# Fitting a nanobody to the active-site face of rice thioredoxin Y

A site made largely of rings, small side chains and exposed backbone poses a problem of fit. A binder must cover the nonpolar surface closely while leaving each polar group a hydrogen-bond partner or access to water. The thioredoxin domain of chloroplastic thioredoxin Y from rice (Oryza sativa subsp. japonica) presents such a surface around its active-site cysteines, and the binder here is a nanobody of 118 residues. None of these designs has been made or assayed, so all structures and binding effects are predictions.

Target sequence: VQAKKQTFSSFDELLEKSEKPVLVDFYATWCGPCQYMVPILQEVSEKLGDKIQVVKIDTEKYTSIANRYQIEALPTFIIFKNGKPCHRFEGALPANQLIQQIESALE

Starting nanobody: EVQLVESGGGLVQPGGSLTLSCAASGFTISTYFMAWYRQAPGKKRELVAGILSEGSAGYMDSVKGRFTISRDNAKNSVYLQMNSLRAEDTAVYYCAAQHLRRRGVQYWGQGTLVTVSS

A model of the two together, with the target as the first chain:
């Protein structure tokens, strides 16, 4: 899943309108662990299918969003349900651990 | 002083193999994401392979199945085994240590040249 560039209002609208959980990947282009996660996120998105929506936020372009959620480590993942953050974890991780984090938040 | 020192680069024929080594000093790699990047002439530096602190390795598609990254925390070292080398693998290879913070520490080696040519 490829995320579009997000404006502040576009991001809030996406979270409010989504009828399924949204996994947000806060990243930066210079961040090696973030790049490590690209193929992993693709794998996990394929396995979980319609259960989640994946959105990526470039923290250097959208600094106000990154500051609102106090992003201090990259990558940072936040899962939103019904427009509200419900689960948060930081750092690169293997696919099986990412799936575990997502499934825990869906319960 | 923090240093990452790569070694093992050289000239090799297509289909050949090389092992790159990266020795770290001045810090302990055990909690870092360790990675190999490469930069071919006229191209941007790109991630090749990374390995998490707990040992899980990941690879970019261009090298998957041919390259293996490993770490030895006791020797404070990281390795890249490069098999089935191709001309497009010709590049300067850099070792990097990256902390998983937004403004985290990044350390880079000086690079070691790998040339794949007949």
């Amino acid at each position: 899943v490829q995320a579009k560039k997000q404006t502040f209002s576009s991001f809030d609208e996406l979270l409010e309108k989504s009828e399924k959980p949204v996994l947000v990947d806060f990243y930066a282009t210079w961040c090696g662990p973030c790049q490590y996660m690209v193929p992993i996120l693709q794998e996990v998105s394929e396995k979980l299918g319609d259960k989640i929506q994946v959105v990526k936020i470039d923290t250097e372009k959208y600094t106000s969003i990154a500051n609102r959620y106090q992003i201090e480590a990259l990558p940072t993942f936040i899962i939103f349900k019904n427009g509200k953050p419900c689960h948060r974890f930081e750092g690169a991780l293997p696919a099986n651990q990412l799936i575990q984090q997502i499934e825990s938040a869906l319960e | 002083e923090v240093q990452l020192v790569e070694s093992g680069g050289g000239l090799v024929q297509p289909g050949g193999s090389l092992t790159l080594s990266c020795a770290a000093s001045g810090f302990t790699i055990s909690t870092y994401f360790m990675a190999w990047y490469r930069q071919a002439p006229g191209k941007k530096r790109e991630l090749v392979a990374g390995i998490l602190s707990e040992g899980s390795a990941g690879y970019m598609d261009s090298v998957k199945g041919r390259f293996t990254i490993s770490r030895d925390n006791a020797k404070n070292s990281v390795y890249l085994q490069m098999n089935s080398l191709r001309a497009e693998d010709t590049a300067v290879y850099y070792c990097a240590a990256q902390h998983l913070r937004r403004r985290g520490v990044q350390y880079w080696g000086q690079g070691t040249l790998v040339t794949v040519s007949s």

Residues are numbered sequentially along each chain, without an antibody numbering scheme. The nanobody has three binding loops, CDR1 to CDR3, on a supporting framework. Each design is made from and compared with the baseline, the best sequence so far.

## 1. F to T at position 33

Replacing F with T at position 33, in CDR1, is predicted to weaken binding greatly. In the baseline, the phenyl ring lies against target G32, P33 and Y36, a helical patch offering backbone and two rings. With threonine, the nanobody has no reliable modelled placement. The short, partly polar side chain probably cannot cover this patch, and F33 stays.

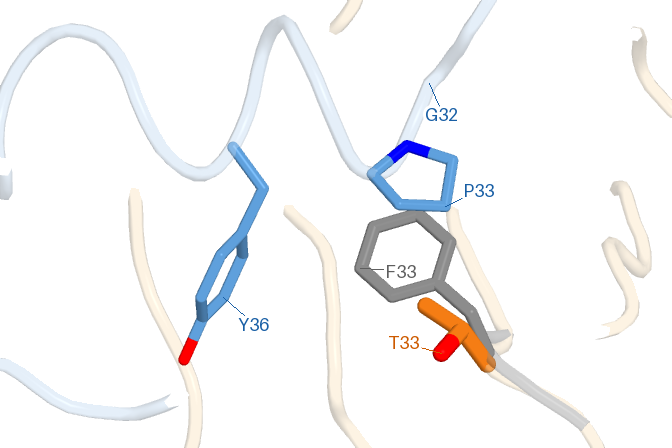
F to T at position 33 is overlaid on the baseline pose, with the old side chain gray, the new one orange and target G32, P33 and Y36 blue. In every panel, a dashed line is a polar contact in that particular model; some don't hold up in repeat predictions, and the text doesn't count them.

## 2. Q to W at position 106

Computed binding goes down with Q to W at position 106, in CDR3. The glutamine only grazes target W30, whereas the new indole rests on target W30 and G32. Elsewhere, binder Q98 gains a hydrogen bond to the target G32 backbone, and framework residue M60 loses its packing on target P39. Accommodating a large ring may cost more than the added contacts return. The replacement is dropped.

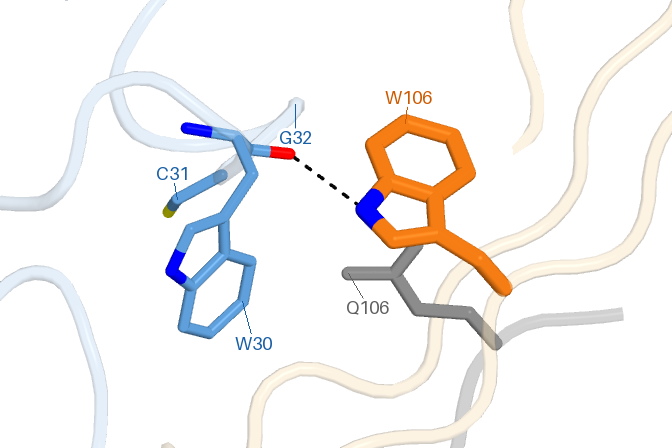
Q to W at position 106 is shown with target W30, C31 and G32.

## 3. Q to L at position 98

Q to L at position 98, also in CDR3, is predicted to weaken binding. Glutamine sits against target P33, while leucine only skims target G32 and P33. A hydrophobic side chain might seem a natural partner for proline, but branched leucine apparently fits less well, and it offers nothing to the nearby polar backbone. The baseline keeps Q98.

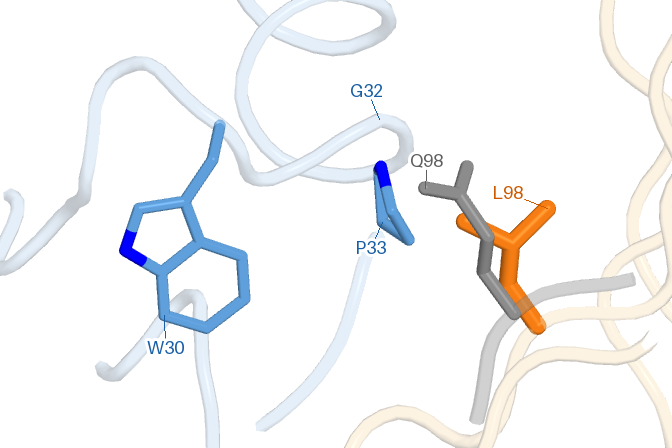
Q to L at position 98 appears beside target W30, G32 and P33.

## 4. R to W at position 102

With R to W at position 102, computed binding is essentially unchanged. The CDR3 arginine lies against target E72 and L74 and donates a hydrogen bond to the target I71 backbone. Tryptophan gives up that bond but extends the packing to target T59 and I71. Both residues form a main-chain hydrogen bond with target E72. The gain and loss plausibly cancel, and R102 is retained.

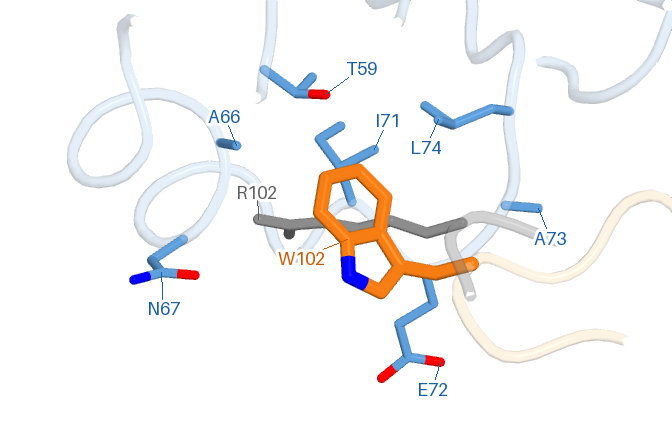
R to W at position 102 is drawn among target residues including T59, I71, E72 and L74.

## 5. R to E at position 101

Reversing a CDR3 charge, R to E at position 101, lowers computed binding. Arginine lightly touches target W30, E72, A73 and L74, and glutamate keeps only the touch on A73. Binder M60 also loses its packing on target P39. Repulsion from the acidic target E72 is a reasonable explanation, although the arginine forms no salt bridge in the model. The baseline stands.

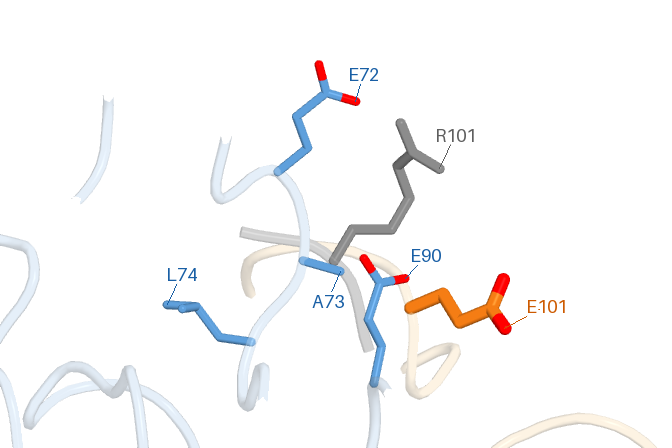
R to E at position 101 is shown with target E72, A73, L74 and E90.

## 6. G to N at position 50 and L to V at position 100

Together, G to N at position 50 and L to V at position 100 are predicted to weaken binding. The nanobody adopts a different pose. In CDR2, where glycine had brushed target Y36, asparagine meets target C31 and hydrogen-bonds to the G32 backbone. In CDR3, leucine had covered target P33 and G91, while the shorter valine only grazes target Y36. The effects of the two replacements cannot be separated, and neither is kept.

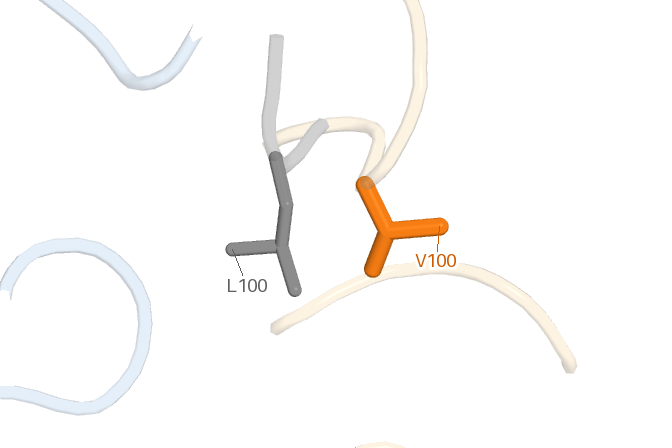
L to V at position 100 is shown with the baseline binder laid onto this design's pose.

## 7. T to S at position 28

T to S at position 28 leaves predicted binding about where it was. Neither side chain at this CDR1 position makes a lasting contact with the target, which probably explains why losing a methyl group matters so little. T28 remains.

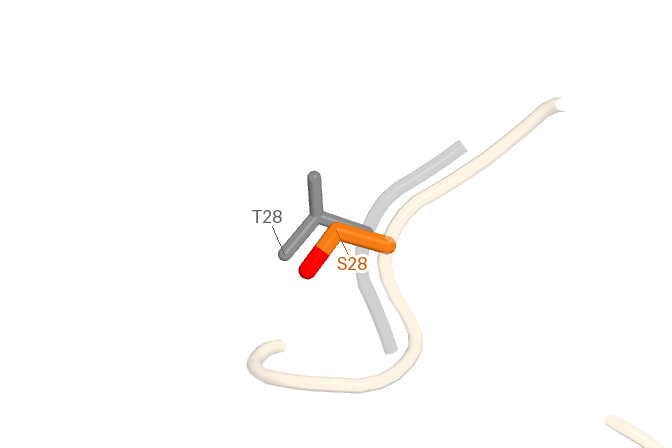
T to S at position 28 is shown with no target residue near enough to draw.

## 8. G to I at position 50

Computed binding goes down sharply with G to I at position 50. Glycine scarcely reaches target Y36, whereas isoleucine presses on target G32, P33 and Y36, the patch that binder F33 occupies. The pose shifts. Binder F33 loses its packing on G32 and Y36, and binder S56 loses its backbone hydrogen bond to Y36, although framework L47 gains contact with target G32.

Glycine seems to leave room for its neighbours to engage, a reading consistent with the altered pose in design 6. It stays in the baseline.

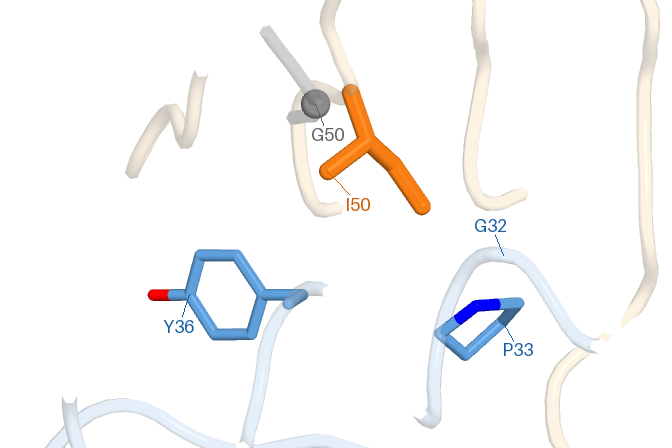
G to I at position 50 appears with target G32, P33 and Y36.

## 9. A to W at position 57

A to W at position 57, in CDR2, is predicted to weaken binding. Despite its size, tryptophan makes only the same glancing contact with target Y36 as alanine, and neighbouring binder S56 loses its backbone hydrogen bond to that tyrosine. The bulk may disturb the loop without burying useful surface. This replacement is discarded.

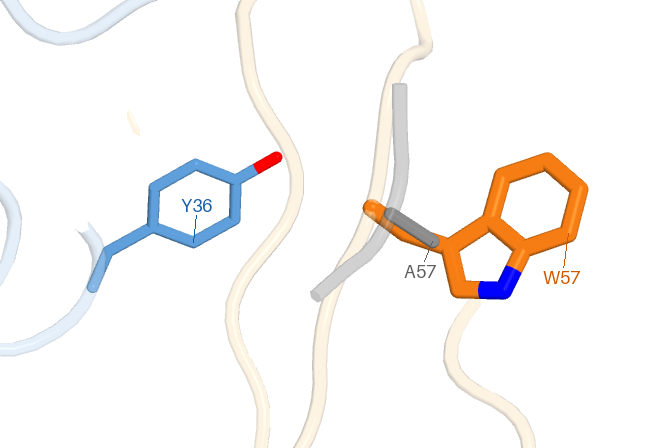
A to W at position 57 is drawn beside target Y36.

## 10. A to P at position 57

A to P at position 57 is predicted to strengthen binding, and this design becomes the baseline. Proline, like alanine, only brushes target Y36, so the contacts do not explain the gain. Because its ring restricts backbone rotation, proline may hold CDR2 in a shape that suits the hydrogen bond from binder S56.

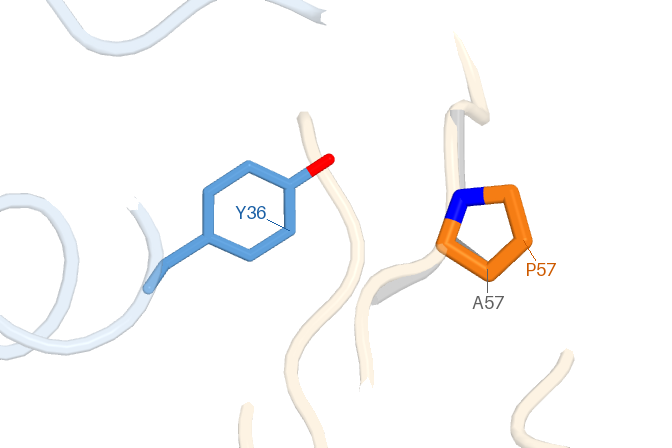
A to P at position 57 is drawn beside target Y36.

## 11. E to D at position 54

Computed binding holds steady with E to D at position 54. This CDR2 glutamate lightly touches target P94 and Q97, and the shorter aspartate reaches only Q97. The charge is conserved and the lost contact is marginal, so little seems to be at stake. The baseline keeps E54.

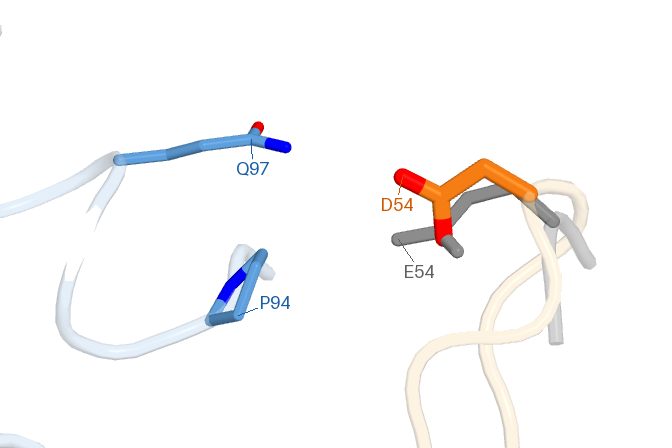
E to D at position 54 is shown near target P94 and Q97.

## 12. Q to E at position 98 and R to A at position 103

Computed binding goes up when Q to E at position 98 is combined with R to A at position 103, and both CDR3 replacements enter the baseline. Glutamate preserves the packing on target P33 and adds a hydrogen bond to the target G32 backbone. Alanine gives up the arginine's salt bridge with target E60 and settles against target W30. Binder L47 also gains packing on target G32.

A carboxylate generally suits the free backbone NH groups at the start of a helix, and an exposed salt bridge often contributes little. Both ideas fit here, but neither replacement can be credited alone.

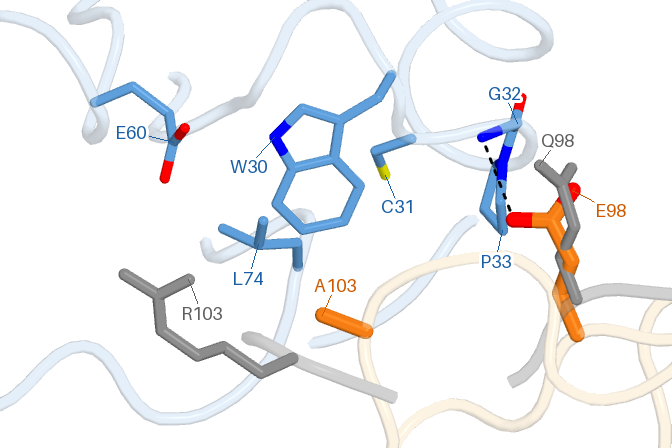
Q to E at position 98 and R to A at position 103 appear with target residues including W30, G32, P33 and E60.

## 13. P to T at position 57

P to T at position 57 brings computed binding down. Both residues make only faint contact with target Y36, and binder A103 even gains packing on target L74, so the contacts do not account for the loss. The result fits the idea that proline helps by restraining the loop. P57 is retained.

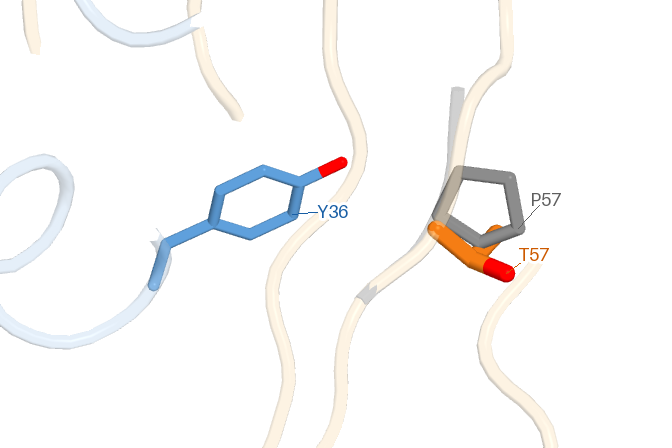
P to T at position 57 is shown next to target Y36.

## 14. A to P at position 103

The replacement A to P at position 103 is predicted to strengthen binding and is carried forward. Alanine rests on target W30 alone, while proline spans target W30, A73 and L74. Binder L100 also gains packing on target E90. The compact ring probably fills this nonpolar patch better than a methyl group does, and it may stiffen CDR3 as well.

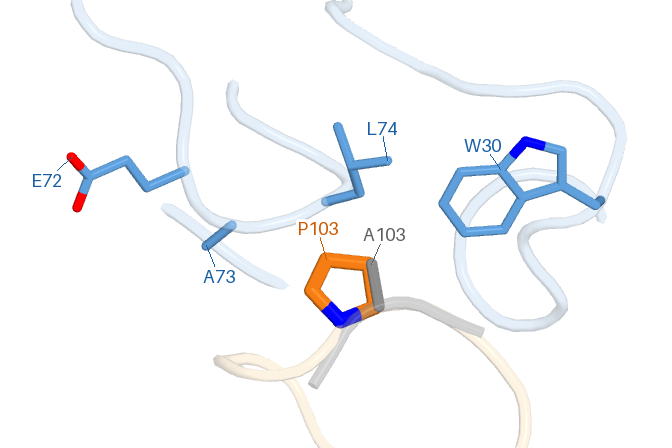
A to P at position 103 appears with target W30, E72, A73 and L74.

## 15. F to R at position 33 and P to G at position 57

Predicted binding falls steeply with F to R at position 33 and P to G at position 57. The modelled complex has no dependable pose, so new contacts cannot be assigned. A flexible, charged side chain replaces the ring that covered target G32, P33 and Y36, while glycine removes the backbone restraint in CDR2. Design 1 suggests that losing the phenylalanine could be enough, but either change may contribute. Both are dropped.

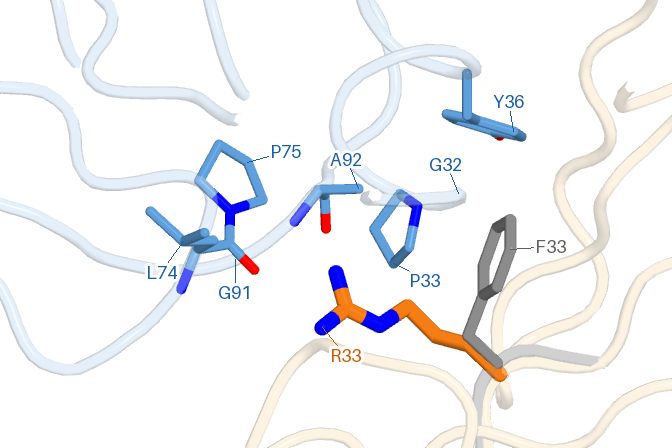
F to R at position 33 is overlaid on the baseline pose, with target residues including G32, P33 and Y36.

## 16. G to Q at position 58

G to Q at position 58 makes no appreciable difference to computed binding. The CDR2 glycine grazes target Y36, whereas glutamine lies against target Y36 and P39. The cost of ordering and partly desolvating a polar side chain may offset the added contact. The baseline is unchanged.

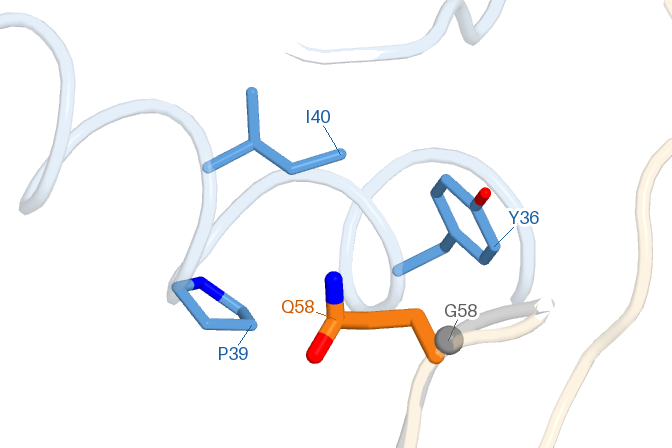
G to Q at position 58 is shown with target Y36, P39 and I40.

## The resulting nanobody and what the site favors

Design 14 is the best overall, with a confidently modelled interface and predicted binding far stronger than at the start. Its net replacements are A to P at position 57, Q to E at position 98 and R to P at position 103.

Final nanobody: EVQLVESGGGLVQPGGSLTLSCAASGFTISTYFMAWYRQAPGKKRELVAGILSEGSPGYMDSVKGRFTISRDNAKNSVYLQMNSLRAEDTAVYYCAAEHLRRPGVQYWGQGTLVTVSS

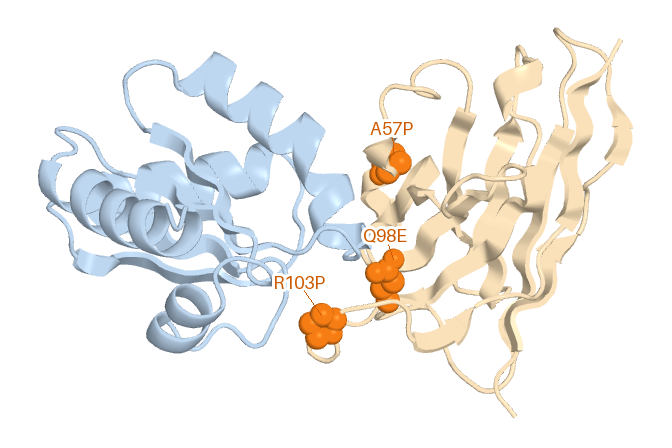
The whole final complex shows the target in pale blue and the binder in pale orange, with side chains that differ from the start as orange spheres.

The predictions favor an aromatic ring at binder position 33, where phenylalanine covers target G32, P33 and Y36, with glycine at position 50 leaving it room. Binder L52 supplies nonpolar contact with target Y36, A92, L93 and P94, and the backbone of binder S56 hydrogen-bonds to Y36. Proline is preferred at position 57, probably for loop shape. Framework L47 and M60 both rest on target Q35.

In CDR3, the favored combination has a hydrogen-bond acceptor, E98, at the target G32 backbone, an aliphatic L100 against target A73 and E90, and a compact P103 on target W30, A73 and L74.

The predictions argue against small polar or charged residues at binder position 33, bulk at 50, tryptophan at 57 or 106, leucine at 98 and negative charge at 101. Added contact alone is a poor guide on this surface, where the modelled gains come from modest replacements that preserve the fit around target G32, P33 and Y36.